# Designing a nanobody against RraB

The target is ribonuclease E inhibitor RraB from Alphaproteobacteria.

Target sequence: MSDETWDWAEQRRDTEFTYAELKKEAGIAPGTVITLDLQFLPAETDSDEEAFMKALSSFGYDVNRYEEDDTVEATVEGVPFTIEDIWVHEERTTKIALARGFAPDGWGFWDPNDDSDEDDADDE

Starting nanobody, numbered sequentially along the chain: QVKLEESGGGLVQAGRSLRLSCAASEHISSFFVMGWFRQAPGKERESVAVINVGGGSTSYADSVKGRFTISRDNAKKTLYLQMNSLKPEDTAVYYCAAIGDSSFYRLSWGQGTQVTVSS

A model of the two together, with the target as the first chain:
């Protein structure tokens, strides 16, 4: 899927809906600084995972690959929780992905003020 | 990956009822928000009904208030949309959507089910 045929308006609407629900229901104030995780899956048989991960790294993202489902994840800290600040990263990483045969599979974030999911399993 | 599968769509006469189901691959408690959306030909996808899974609060589009009811069955991992007093303007593809609650607030979509309401 190329940048020119990608439905950017639909992706933007999905982000706006998710942001609005998180603001309303999760109690996250606009502008709260978060760690943003953007996830991608191979969308073409000739996708180039190594090139994709290298390109993401060159833009300064922390990049992970999950062997279980071939997900590539770009992580960035210090993002204000606003539509525009999230969208800047979403748009940039999606363009990088589409050029390398990957498609966006959503985003998530870690609220540094929410310790409910923290696990100290590494203490052993 | 969360899997959402809609069912229950079909062709019905105006004034009749349908009940849509959305089977989830995960426990309903693993979601923060679930909802139903619809897209009519040539129109943008719109929110129909949303439920906050933890607190149970619901919200509805003005066009469906009093006619549609969103609900869930946690044991069956299923979200429902009861659609009463259907009108031709309710004709659309209906989508189930969910936002996860396991440290990632990812929006997931089903493939959609067609609802056609004849006058």
């Amino acid at each position: 899927m190329s940048d020119e045929t990608w439905d950017w308006a639909e992706q933007r609407r999905d982000t706006e809906f998710t942001y609005a629900e998180l603001k309303k229901e999760a109690g996250i104030a606009p502008g709260t600084v978060i760690t943003l995780d953007l996830q991608f899956l191979p969308a073409e048989t000739d996708s180039d995972e190594e090139a994709f991960m290298k390109a993401l790294s060159s833009f300064g993202y922390d990049v992970n690959r999950y062997e279980e489902d071939d997900t590539v994840e770009a992580t960035v800290e210090g993002v204000p929780f606003t539509i525009e600040d999230i969208w800047v990263h979403e748009e940039r990483t999606t363009k990088i992905a589409l050029a390398r045969g990957f498609a966006p599979d959503g985003w998530g974030f870690w609220d540094p003020n929410d310790d409910s999911d923290e696990d100290d399993a590494d203490d052993e | 990956q969360v899997k959402l599968e809609e069912s229950g769509g079909g062709l019905v006469q105006a004034g009749r009822s349908l009940r849509l189901s959305c089977a989830a691959s995960e426990h309903i408690s693993s979601f923060f928000v679930m909802g139903w959306f619809r897209q009519a030909p040539g129109k943008e996808r719109e929110s129909v009904a949303v439920i906050n899974v933890g607190g149970g609060s619901t919200s509805y589009a003005d066009s469906v208030k009093g006619r549609f009811t969103i609900s869930r069955d946690n044991a069956k991992k299923t979200l429902y949309l009861q659609m009463n007093s259907l009108k031709p303007e309710d004709t659309a593809v209906y989508y189930c959507a969910a936002i996860g609650d396991s440290s990632f607030y990812r929006l997931s979509w089903g493939q959609g089910t067609q609802v056609t309401v004849s006058s």

All structures and binding changes here are computed by a model, not measured.

## The helical face

Step 1 swaps F32->L in CDR1 and I99->G in CDR3. Binder F32 rests on target L22, E25 and A26, and I99 on target T18 and E21. The prediction is a worse binder, so the starting design remains the template, the best design so far. The model cannot place the variant reliably. Both swaps remove nonpolar bulk from the helical face, which may be the cause.

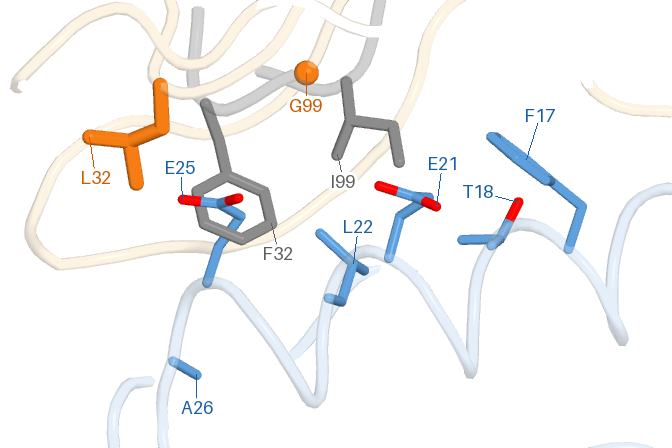
F32->L and I99->G near target F17, T18, E21, L22, E25 and A26, with old side chains gray, new ones orange and target residues blue. The close-ups each come from a single predicted structure, whose polar contacts are dashed; the text goes by what most predictions agree on, which may be fewer bonds.

Step 2 makes two changes to the binder, N52->F and L107->Q. N52 hydrogen-bonds to target E25, while L107 lies against target D14 and F17. The predicted outcome is a steep decline in binding. No dependable pose emerges, but losing a hydrogen-bonding group at 52 or turning 107 polar could each be costly.

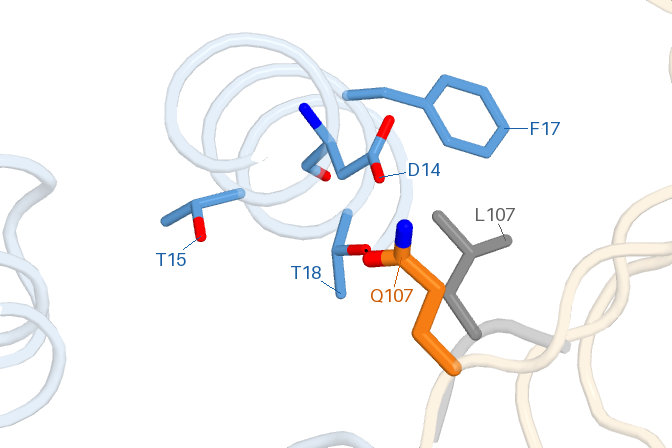
L107->Q beside target D14, T15, F17 and T18.

## CDR3 across the strands and helix

Step 3 swaps S103->G and F104->K. S103 touches target W110, and F104 covers target D37 and G108. This variant is predicted to bind more tightly than the template and replaces it.

Binder K104 forms salt bridges with target D37 and E73 and leans on W110, which G103 only grazes. The pose shifts: binder Q1 reaches target D69 and T71, K3 pairs with D69, and F32 leaves the helix. Matching an acidic patch with lysine may help, though neither swap is tested alone.

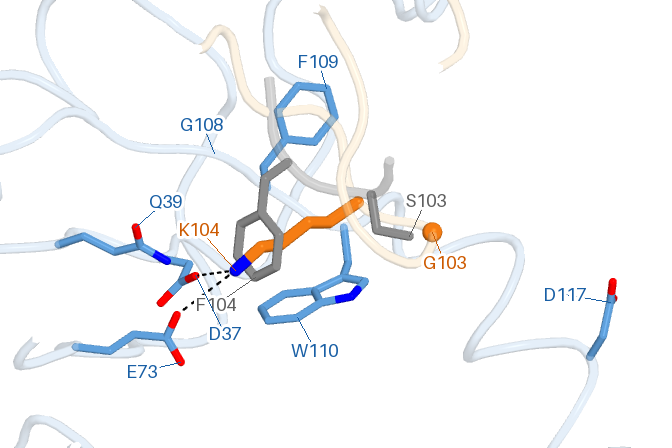
S103->G and F104->K among target D37, E73, G108 and W110.

Step 4 tries I99->N and K104->I. In the template, I99 sits on target E21, L22 and E25, and K104 pairs with target D37 and E73. The model calls binding about flat, and the template stays. N99 hydrogen-bonds to target T18, and I104 meets target Q39, G106 and W107. A shift in pose returns binder F32 to the helix, so new packing may offset the lost salt bridges.

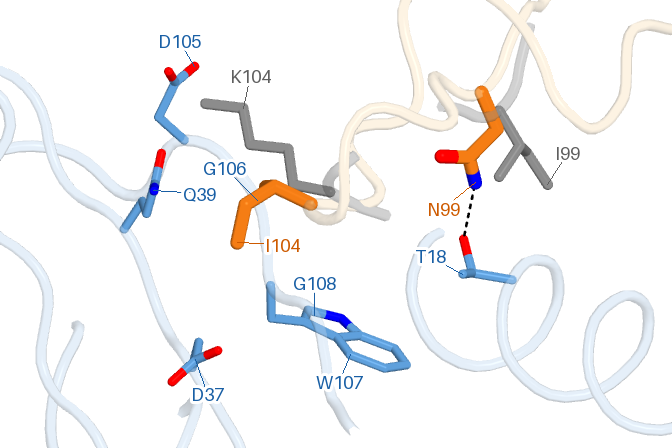
I99->N and K104->I near target T18, D37, Q39, G106 and W107, with the old binder laid onto the new pose.

Step 5 combines N52->Q with G103->S. N52 has no lasting contact in this template, and G103 brushes target W110. With these swaps, modelled binding appears essentially unaffected, and neither is kept. Q52 finds no partner, and S103 only skims target W110 and S116, which suggests that neither side chain contributes much in this pose.

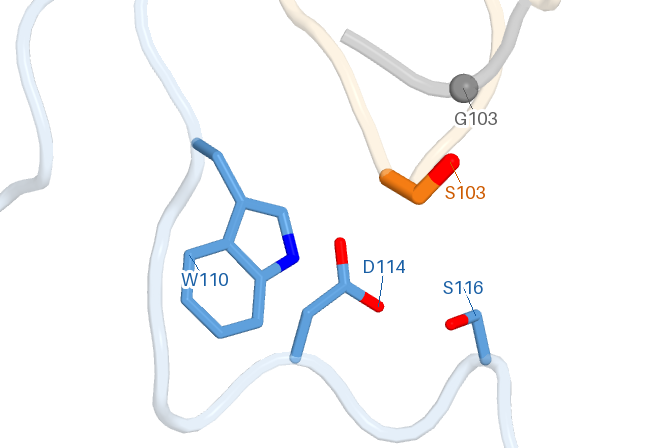
G103->S near target W110, D114 and S116.

Step 6 is a single swap, I99->L, where the isoleucine meets target E21, L22 and E25. The prediction: a far worse binder. There is no trustworthy pose to inspect. Leucine matches isoleucine in size and greasiness but branches farther from the backbone, so shape probably matters here, either for fitting the helix or for supporting CDR3.

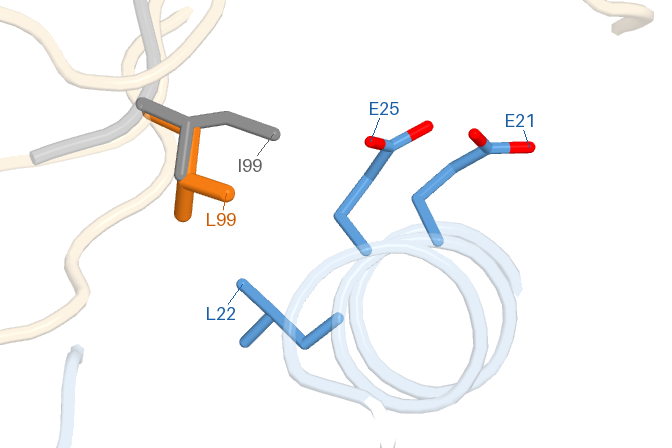
I99->L beside target E21, L22 and E25.

Step 7 swaps I99->W and R106->H. I99 has those same helix contacts, while R106 hydrogen-bonds to target Q39 and the D105 backbone and forms a salt bridge with D105. The computed outcome is a sharp decline, again without a reliable pose. Tryptophan may be too bulky at 99, and the shorter, mostly neutral histidine may be a poor partner for the aspartate.

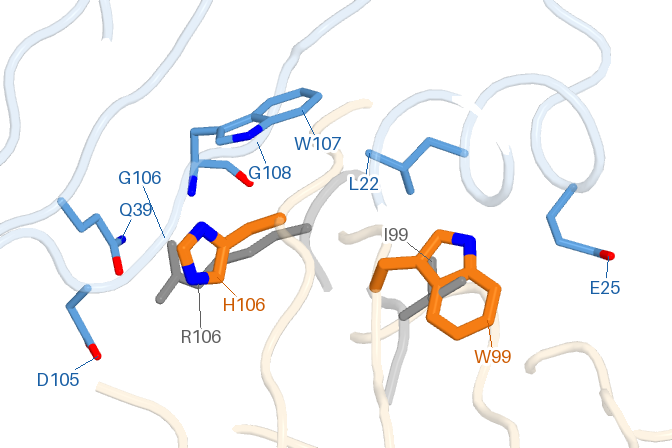
I99->W and R106->H with target L22, E25, Q39 and D105.

Step 8 swaps N52->M and K104->M. N52 still lacks a stable partner, and K104 engages target D37, E73 and W110. The variant is expected to bind about as tightly as the template, which is retained. M52 touches target E25, and M104 lies along target G108, F109 and W110. The pose moves, restoring binder F32 to the helix while Q1 and K3 let go. Packing again seems to substitute for charge pairing.

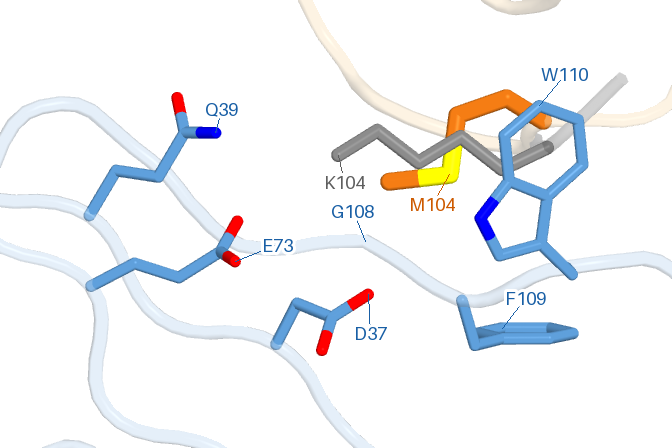
K104->M among target D37, E73, G108, F109 and W110.

Step 9 pairs D101->S with K104->F. D101 makes no persistent contact, and K104 holds its salt bridges to target D37 and E73. Predicted binding is up, and both swaps enter the template.

F104 covers target G108, F109 and W110. In the shifted pose, binder E44 and R45 form salt bridges with target R13 and D14, respectively. S101 has no steady partner, but removing a negative charge near an acidic target may help. Since phenylalanine was the starting residue at 104, the net gain so far rests on the swaps at 101 and 103.

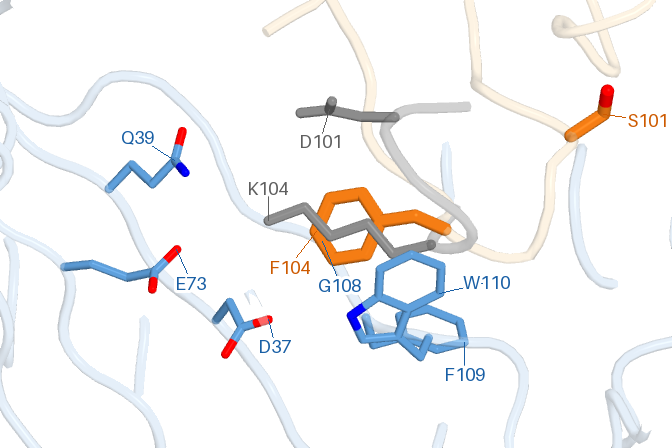
D101->S and K104->F with target D37, E73, G108, F109 and W110.

## The strand edge

Step 10 swaps R106->K alone. R106 bonds to target Q39 and D105 and lies over target W107 and G108. With lysine present, modelled binding appears enhanced, and the swap is carried forward. K106 keeps the hydrogen bonds and salt bridge and now rests on target G106 and W107, while binder R45 gains a salt bridge to target E10. The slimmer cation may fit better, though the local contacts change little.

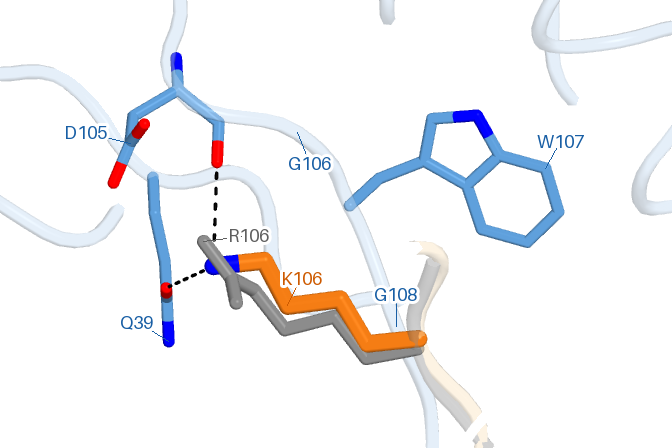
R106->K against target Q39, D105, G106, W107 and G108.

Step 11 tries F104->W and Y105->H. F104 spans target D37, G108, F109 and W110. Y105 nestles among target L22, A26, I28, F109 and D111, hydrogen-bonding to D111 and pairing backbones with F109. The model's verdict is a much worse binder.

W104 preserves the old contacts. H105 keeps target L22 and F109 but loses A26, I28 and D111, making the smaller ring at 105 the likelier cause.

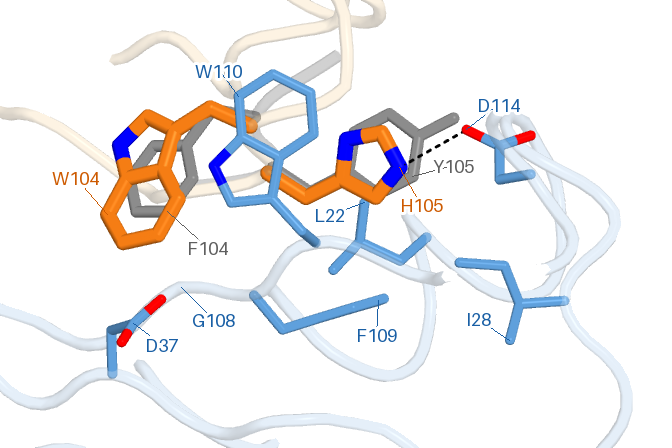
F104->W and Y105->H among target L22, I28, D37, F109 and W110.

Step 12 introduces G103->F and Y105->N. G103 shares a backbone hydrogen bond with target D111, and Y105 bridges the target's helix and strand. The predicted outcome is a large drop in binding. F103 leans on target W110 without that backbone bond, and binder F104 loses target F109 and W110. N105 no longer reaches target A26, I28 or D111. Crowding at 103 and an underfilled site at 105 could both contribute.

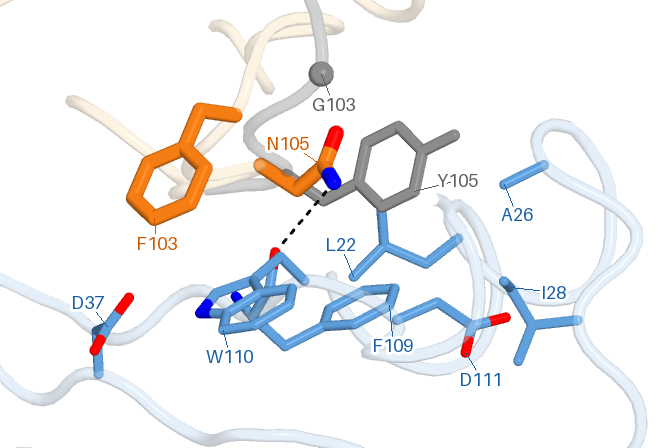
G103->F and Y105->N near target L22, A26, I28, F109, W110 and D111.

## Around target E25 and D37

Step 13 swaps F32->L and G55->T. F32 touches target E25 and A26, while G55 in CDR2 has no regular contact. This variant is predicted to bind more tightly and becomes the template. L32 touches the same residues and T55 gains no partner, so the contacts do not explain the gain. Leucine's success here suggests that I99->G was the problem in step 1, although the template differed.

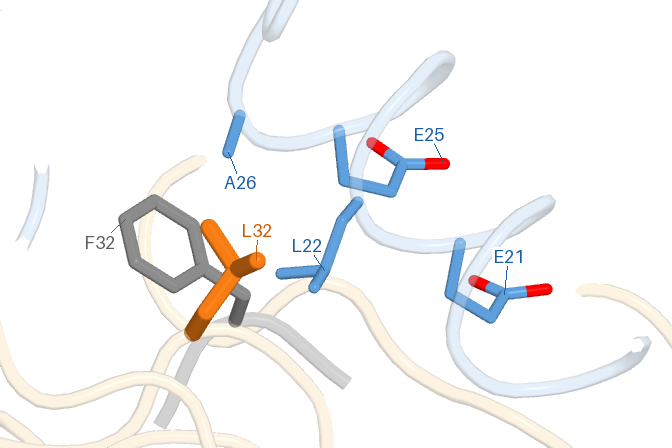
F32->L beside target E21, L22, E25 and A26.

Step 14 combines N52->R and I99->T. N52 hydrogen-bonds to target E25, and I99 now spans target F17, T18, E21 and L22. The model calls binding sharply down. R52 forms salt bridges with target E21 and E25 but comes close to the target's positive K24. T99 retains only L22, and binder L107 loses target D14. Lost packing and charge repulsion plausibly outweigh the new ion pairs.

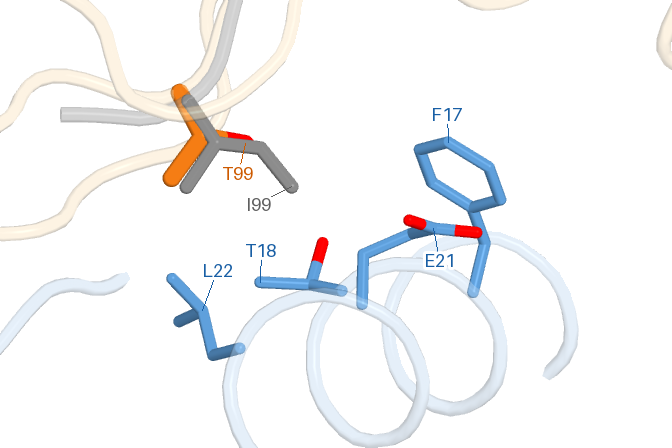
I99->T against target F17, T18, E21 and L22.

Step 15 swaps F104->Y, adding a hydroxyl to the ring that covers target D37, G108, F109 and W110. With tyrosine there, computed binding appears little changed, and the template keeps phenylalanine. Y104 hydrogen-bonds to target D37 and Q39, while binder K106 loses touch with target G106. The new bonds may only repay the cost of taking polar groups out of water.

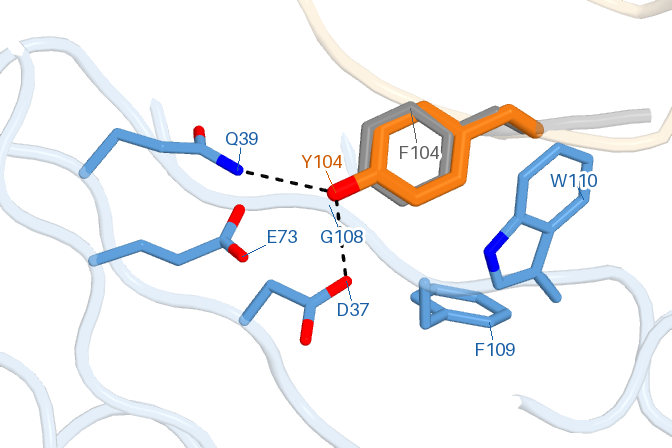
F104->Y among target D37, Q39, G108, F109 and W110.

Step 16 tries L32->F and T55->S. L32 rests on target E25 and A26, and T55 has no consistent contact. The prediction is a far worse binder. F32 adds a contact with target L22, but binder N52 stops packing against target E25. The larger ring may disturb its neighbours, or threonine may help shape CDR2. As in step 13, the two positions cannot be separated.

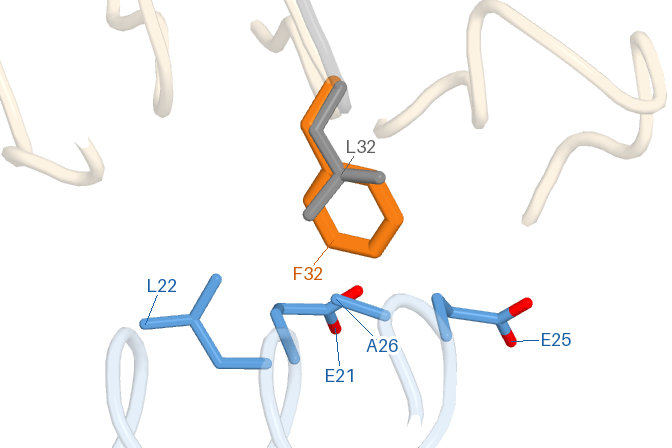
L32->F beside target E21, L22, E25 and A26.

## The whole interface

The best design is the template from step 13, predicted to bind far better than the start and with a confidently modelled interface. It carries F32->L, G55->T, D101->S, S103->G and R106->K.

Final sequence: QVKLEESGGGLVQAGRSLRLSCAASEHISSFLVMGWFRQAPGKERESVAVINVGTGSTSYADSVKGRFTISRDNAKKTLYLQMNSLKPEDTAVYYCAAIGSSGFYKLSWGQGTQVTVSS

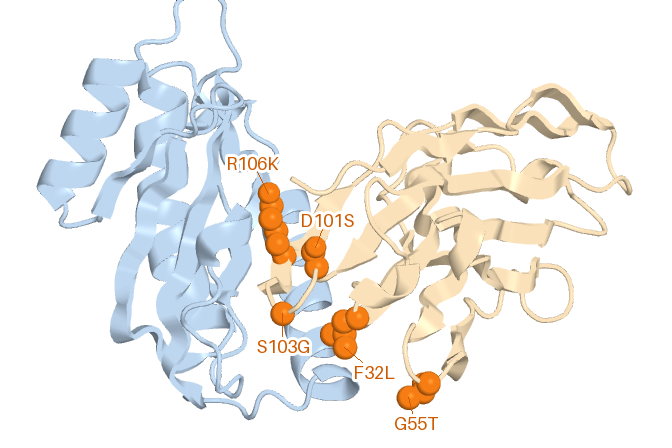
The final complex, with the target pale blue, the binder pale orange and side chains that differ from the start as orange spheres.

The predictions favor a CDR3 that grips both helix and strands. They prefer isoleucine at binder 99 against target F17, T18, E21 and L22, and tyrosine at 105 reaching from target L22 to D111. At 106, lysine does better than arginine beside target Q39 and D105. Position 104 is more tolerant, with phenylalanine and tyrosine about equal, and glycine at 103 accommodates backbone pairing with target D111.

Around this core, the favored design sets binder F37, V50 and L107 on target F17, binder N52 on target E25, and binder E44 and R45 opposite target R13 and D14. Binder L32, T55 and S101 are supported only as parts of paired swaps.

The predictions argue against replacing binder I99, even with leucine. On the weaker evidence of paired swaps, they also discourage small polar residues at 105, bulk at 103, histidine at 106 and a polar side chain at 107. Extra hydrogen bonds or salt bridges do not by themselves improve predicted binding, especially when nonpolar packing is lost alongside them.